# Shaping a nanobody against a Nudix hydrolase

The target is a Nudix hydrolase domain-containing protein from Candidatus Magasanikbacteria, and the binder is a 117-residue nanobody. Every structure and effect on binding described here is computed, and none has been tested experimentally.

Target sequence: MRKIARAIIIRDNKLLVLKRVKNNETYWVFPGGGVEEGENDREALEREMTEETGFEVKAGEHFANYHFLVSYMDADEDFYLAEITGGIEGAGHGPEYEHVNEYEGTHEVDWIELSKLEEADLRPEEVKNKLIDFLEK

Starting nanobody: QVQLQESGGGLVQAGGSLRLSCKASGITFSFARMTWYRQAPGKERELVALIFIGGYTRTVDSVKGRFTISRDNVQNTVYLEMNNLKPEDTAVYYCNANSPSEPDGYWGQGTQVTVSS

Predicted complex (target, then binder):
Amino acid sequence: MRKIARAIIIRDNKLLVLKRVKNNETYWVFPGGGVEEGENDREALEREMTEETGFEVKAGEHFANYHFLVSYMDADEDFYLAEITGGIEGAGHGPEYEHVNEYEGTHEVDWIELSKLEEADLRPEEVKNKLIDFLEK
Amino acid sequence: QVQLQESGGGLVQAGGSLRLSCKASGITFSFARMTWYRQAPGKERELVALIFIGGYTRTVDSVKGRFTISRDNVQNTVYLEMNNLKPEDTAVYYCNANSPSEPDGYWGQGTQVTVSS
């Protein structure tokens, strides 16, 4: 079973996301990635955020869990509220910057207006819906 | 232990202004959803405004343009700036702190706001 840690980051009434294009389908996911040996979820989230977005972040409260199980994948995803504390959007890797074109498909940072979350194909939908409920209740 | 302490209520004439404060202790304040509710005599408690991470705020239509919620994460305090007050704003105002792991949240004792015509 693979462990994944993901961030919920809000700024300027928008949610930080990663845009994916796969099999002629465009959708969005929460940023984050796999937890490596020797690190906890929050450490993994903070490391992945710098790698994927160029942002330095501080992970906070656990928000949700999502267990993804299909015939070829068994993943346990944990979602954390987080705040941007520094870094530069789109840098991805600081002084060791990689080519932008190589990263557009895998590191395309995007922002979704919170007022438009309901209509966005942001996955997993269960976590999206929980966030919408939390913002409105 | 979590404690929420409201202050800033009182008696004010219609058209006046008040600033409510709610100081929190015992929580991770910057990641909490902080909410102001109010309850008028004979009515159910209703949401007035909330503030969450990243500067997200929401204010109900009945007070939009007149009430502003804000917070100071250094002082662990949430504010409700109330301008152009009307008699129908008369209520006990409650501070609430909520997180995903605390579905019932924490409540203050409330502060009375009375708006005279």
């Amino acid at each position: 079973m693979r462990k994944i840690a993901r961030a919920i980051i809000i700024r300027d009434n928008k949610l930080l996301v990663l845009k994916r294009v796969k099999n002629n389908e465009t959708y969005w996911v929460f940023p984050g990635g796999g937890v490596e040996e020797g690190e906890n979820d929050r450490e993994a989230l903070e490391r992945e955020m710098t790698e994927e977005t160029g942002f330095e972040v501080k992970a906070g409260e656990h928000f949700a869990n999502y267990h993804f199980l299909v015939s070829y994948m068994d993943a346990d995803e944990d979602f954390y509220l987080a705040e941007i504390t520094g870094g530069i959007e789109g840098a991805g890797h600081g002084p060791e910057y990689e080519h932008v074109n190589e990263y557009e498909g895998t590191h395309e940072v995007d922002w979704i207006e919170l007022s438009k979350l309901e209509e966005a194909d942001l996955r997993p939908e269960e976590v999206k819906n929980k966030l919408i409920d939390f913002l409105e209740k | 232990q979590v404690q929420l302490q409201e202050s800033g209520g009182g008696l004010v004439q219609a058209g006046g202004s008040l600033r409510l404060s709610c100081k929190a202790s015992g929580i991770t304040f910057s990641f909490a959803r902080m909410t102001w509710y109010r309850q008028a005599p004979g009515k159910e408690r209703e949401l007035v405004a909330l503030i969450f991470i990243g500067g997200y705020t929401r204010t109900v239509d009945s007070v939009k343009g007149r009430f502003t919620i804000s917070r100071d994460n250094v002082q662990n305090t949430v504010y409700l700036e109330m301008n152009n007050l009307k008699p129908e704003d008369t209520a006990v105002y409650y501070c609430n702190a909520n997180s995903p792991s605390e579905p019932d949240g924490y409540w203050g004792q409330g502060t009375q706001v009375t708006v005279s015509s």

Residues are numbered sequentially along each chain, without an antibody numbering scheme.

The starting design sits across the target's strands and its C-terminal helix. From CDR1, F31 lies against target G60, E61, L81, A82 and E83, while R33 reaches the helix at F134. From CDR2, F52, I53 and Y56 cover a hydrophobic patch of target I10, L81, L114, F134 and L135, and R58 hydrogen-bonds to the backbone of E136. From CDR3, P100 rests on target F63 and F134.

1. The first step pairs G54->D with R58->G. G54 only grazes target I10, R11, D12 and E83, while R58 holds on to E136. Predicted binding is sharply reduced, and the model finds no convincing placement for the nanobody. Losing arginine's hydrogen bond could be responsible, as could putting an acid near target D12 and E83.

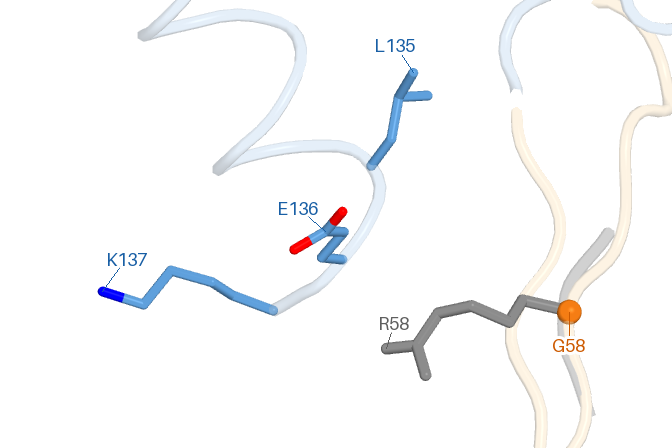
R58->G overlaid on the earlier pose near target L135, E136 and K137, with the old side chain gray, the new one orange and target residues blue. The close-ups each come from a single predicted structure, whose polar contacts are dashed; the text counts only contacts that most of the models share.

2. R33->K alters a residue that contacts target F134 and K137 and hydrogen-bonds to the F134 backbone. The modelled interface improves, and K33 is carried forward. Lysine keeps the F134 interactions and adds a hydrogen bond to the backbone of K137. Its compact charged tip probably fits better among the free carbonyls at the end of the helix.

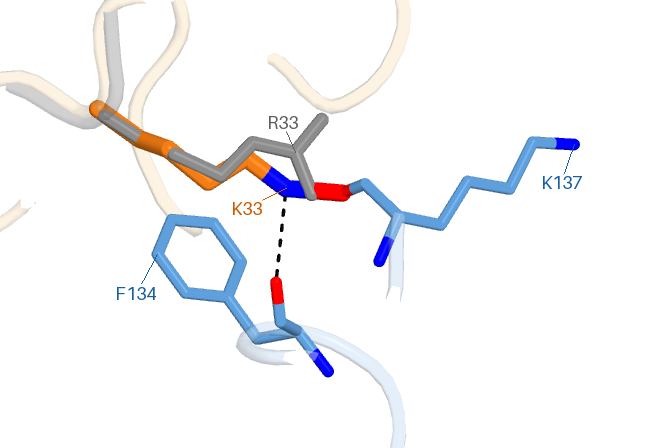
R33->K beside target F134 and K137.

3. F52->Y and Y56->R come together. F52 nestles among target I10, L81, F134 and L135, and Y56 leans on L114 and L135. The pair falls far behind in the prediction, with no reliable pose. Both substitutions bring polar groups to a greasy surface, which may be costly, though their effects cannot be separated.

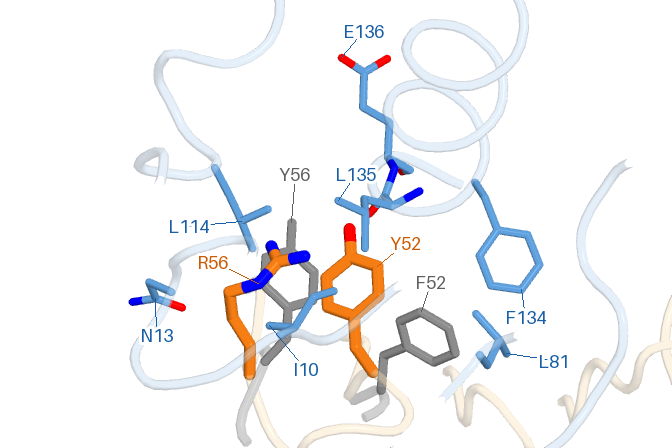
F52->Y and Y56->R overlaid on the earlier pose, with target I10, L81, L114, F134 and L135.

4. Next are F31->L and I53->R. F31 covers target G60, L81, A82 and E83, and I53 touches I10 and L81. The combination is predicted to weaken binding. L31 makes no consistent contact, and R53 only brushes the surface. Binder G54 gains backbone hydrogen bonds to target D12 and N13, and Y56 gains one to L135, but these apparently do not repay the lost hydrophobic packing.

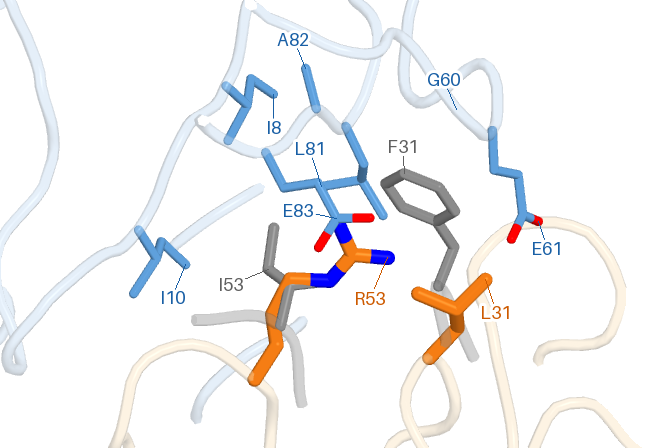
F31->L and I53->R near target I10, G60, E61, L81 and E83.

5. F31->Q and F52->V replace two aromatic rings, one over target G60 and L81 to E83, the other between I10, L81, F134 and L135. The modelled interface deteriorates badly. Q31 still touches G60, and both it and binder S99 hydrogen-bond to target E61. However, V52 reaches only F134 and L135, and binder I53 loses I10. Again, new polar contacts seem a poor trade for covering the hydrophobic patch.

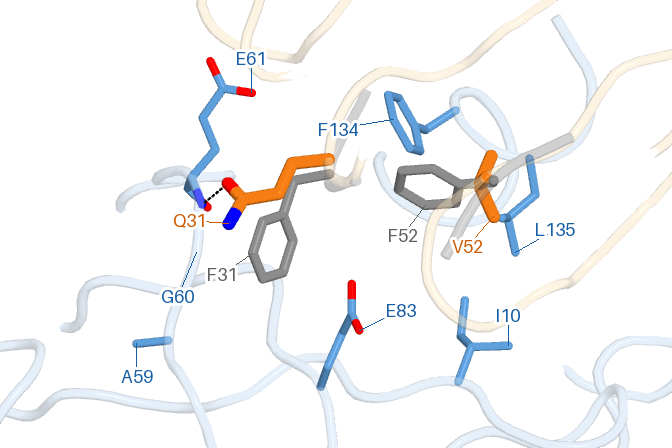
F31->Q and F52->V with target I10, G60, E61, F134 and L135.

6. This step combines F31->S, at the ring lying across the target's strands, with G54->A, at the glycine skimming target I10 to D12. Predicted binding is reduced. A54 picks up I10, but S31 hardly reaches E61 and L81, and binder I53 slips off L81. Serine is probably too small to cover the surface that phenylalanine did.

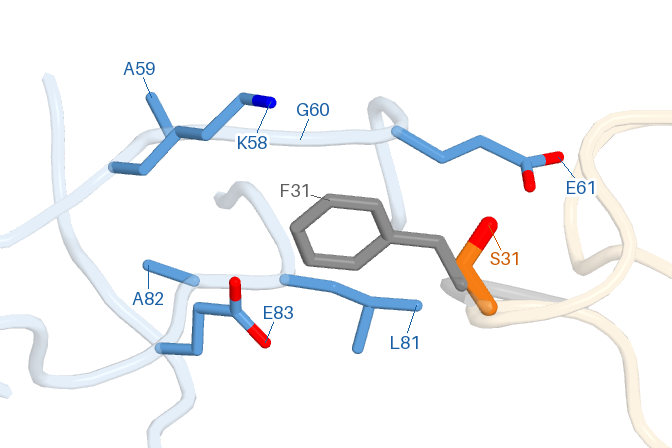
F31->S facing target G60, E61, L81, A82 and E83.

7. In CDR3, N98->Q accompanies S101->G. N98 makes only glancing contact with target F134, and S101 has no regular partner. This variant comes out ahead in the prediction, and both substitutions are kept. Q98 now rests against F134, plausibly thanks to its extra methylene. G101 has no lasting contact but may let the loop bend more easily, so either could be contributing.

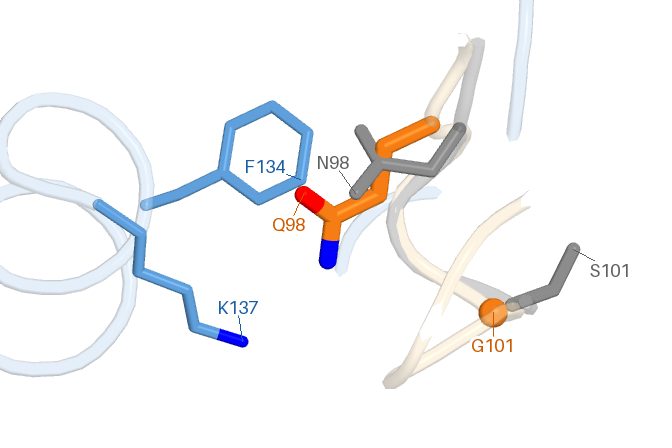
N98->Q and S101->G, with target F134 and K137.

8. F31->W is paired with S99->K. F31 spans target G60, E61, L81, A82 and E83, while S99 lightly touches E61 and F134. Predicted binding is improved, making this the best design so far. W31 meets the same residues with a broader ring, and K99 merely grazes F134. Binder P100 trades F134 for E61, and the G101 backbone gains a hydrogen bond to target K130. The gain could come from the larger ring, the adjusted CDR3 or both.

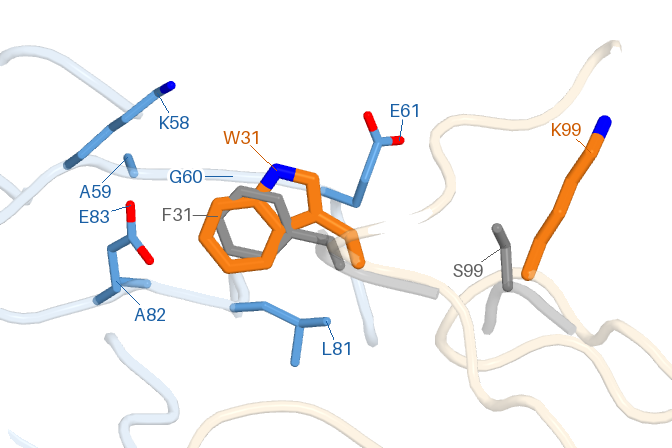
F31->W and S99->K, with target G60, E61, L81, A82 and E83.

9. G101->T adds a side chain where the backbone hydrogen-bonds to target K130. Predicted binding is essentially unchanged, so glycine stays. T101 gives up that bond and skims target H62 and F63. Binder P100 moves from E61 back to F134, and Y56 bonds to the L135 backbone. These small exchanges appear to cancel, suggesting that the K130 bond is dispensable.

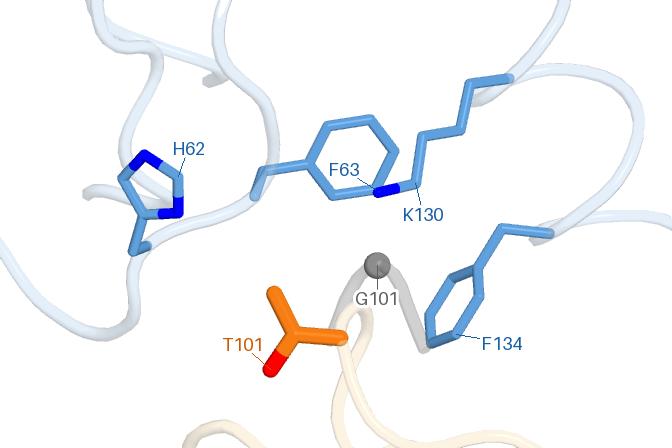
G101->T among target H62, F63, K130 and F134.

10. E102->Y changes a CDR3 residue that has only marginal contact with target F134. It is predicted to weaken binding greatly. Y102 finds no stable partner, and the binder's framework residue L47 loses target K137. The contacts do not explain so large a drop, though glutamate might support the loop's shape.

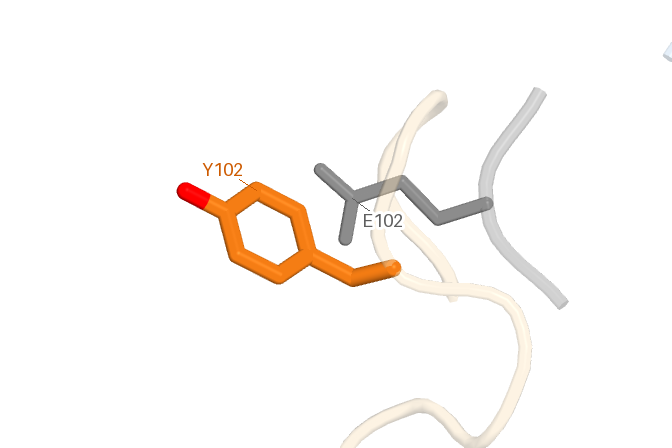
E102->Y with the old binder overlaid on the new pose and no target residue close enough to draw.

11. G54->A is now tried alone, at the glycine bordering target I10, R11 and D12. The modelled interface is about as good as before, and G54 is retained. The new methyl group touches I10, and binder Y56 bonds to the L135 backbone. There seems to be room for alanine, which points to F31->S as the likelier cause of the loss in step 6.

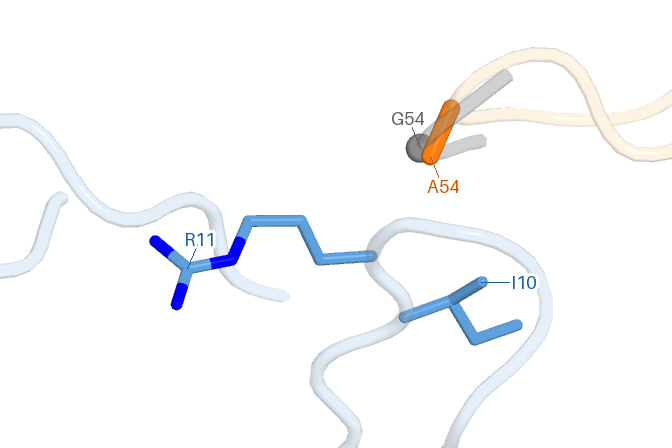
G54->A next to target I10 and R11.

12. G54->I and Q98->W enlarge two residues, the first at the edge of target I10 to D12 and the second against F134. The variant comes out far behind in the prediction and has no dependable pose. Crowding at either site is a plausible cause.

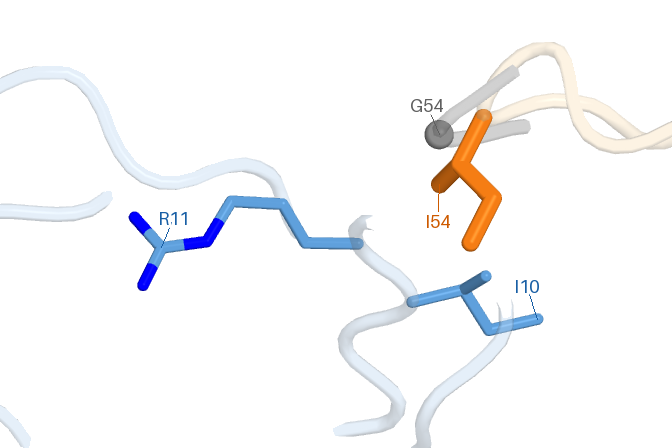
G54->I overlaid on the earlier pose beside target I10 and R11.

13. F52->Y returns, this time with G54->S. F52 sits in the patch of target I10, L81, F134 and L135, with G54 at its rim. Predicted binding drops steeply, and the model cannot place the nanobody with confidence. Tyrosine at 52 is shared with step 3, so a buried hydroxyl is a reasonable suspect, although it is never tested alone.

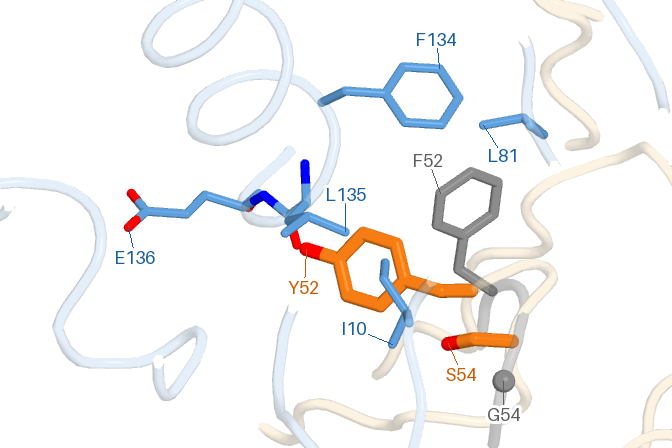
F52->Y and G54->S overlaid on the earlier pose, with target I10, L81, F134 and L135.

14. L50->V is combined with E102->V. Both original residues are peripheral, with L50 brushing target L135, E136 and K137, and E102 brushing F134. The modelled interface deteriorates severely, leaving no trustworthy pose. Such light contacts do not account for this, and either residue may matter to the nanobody's own structure.

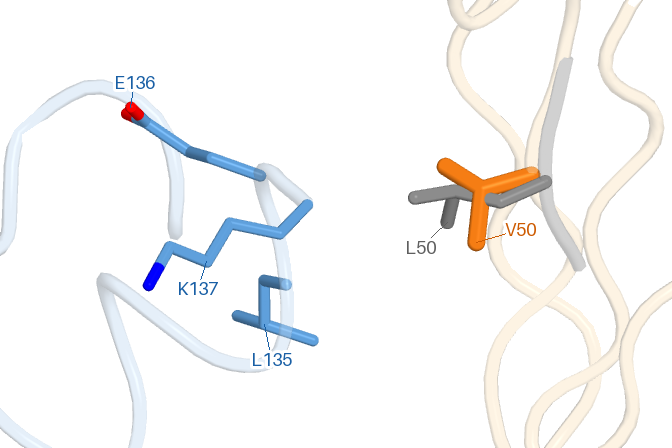
L50->V overlaid on the earlier pose near target L135, E136 and K137.

15. L50->I, on its own, swaps the leucine beside target L135 to K137 for its isomer. Predicted binding is greatly reduced, with no well-defined pose. Since size and hydrophobicity hardly change, leucine's particular shape seems to matter, perhaps in supporting the neighboring side chains that meet the helix.

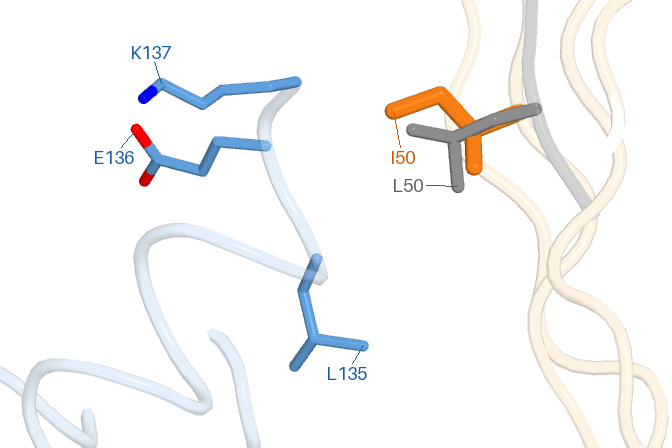
L50->I overlaid on the earlier pose beside target L135, E136 and K137.

16. L50->E and E102->Y alter the same two residues that graze the target's helix, at L135 to K137 and at F134. The pair is predicted to weaken binding drastically, and no credible pose emerges. An acid near target E136 may be unfavorable, but E102->Y already carries a large penalty alone, so the share due to E50 is unknown.

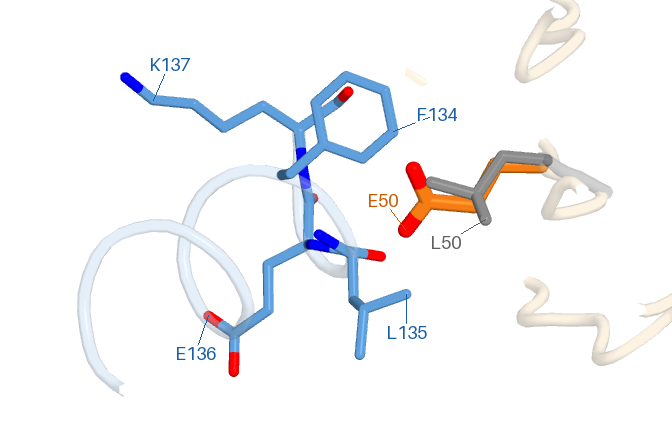
L50->E overlaid on the earlier pose, with target F134, L135, E136 and K137.

The best design overall is the one from step 8, carrying F31->W, R33->K, N98->Q, S99->K and S101->G. It comes out far ahead of the start in the prediction, and its interface is modelled with confidence.

Final nanobody: QVQLQESGGGLVQAGGSLRLSCKASGITFSWAKMTWYRQAPGKERELVALIFIGGYTRTVDSVKGRFTISRDNVQNTVYLEMNNLKPEDTAVYYCNAQKPGEPDGYWGQGTQVTVSS

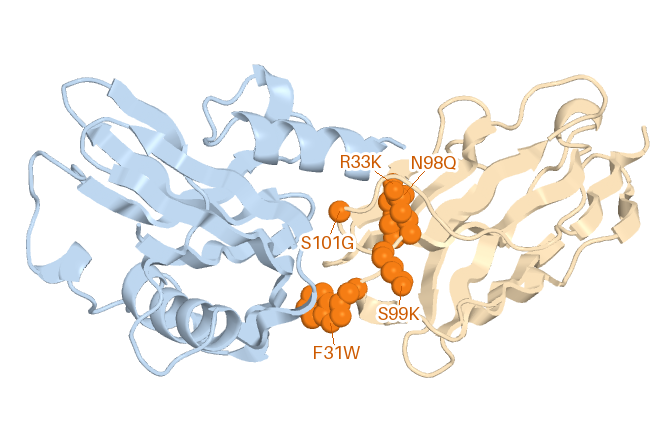
The final complex, with the target pale blue, the binder pale orange and the side chains that differ from the start as orange spheres.

For this target, the predictions favor a broad aromatic at binder position 31, over target G60, E61 and L81 to E83. They also favor keeping F52, I53 and Y56 as a hydrophobic cover for target I10, L81, L114, F134 and L135. At the end of the helix, the preferred arrangement has binder K33 and R58 donating hydrogen bonds to the target's backbone, with Q98 against F134. Of these choices, only K33 is isolated by a single substitution.

Binder position 54 tolerates glycine or alanine, and position 101 glycine or threonine. The predictions argue against shrinking the rings at 31 and 52, bringing polar groups into the hydrophobic patch, or replacing binder L50 and E102, which appear to matter far more than their faint contacts suggest.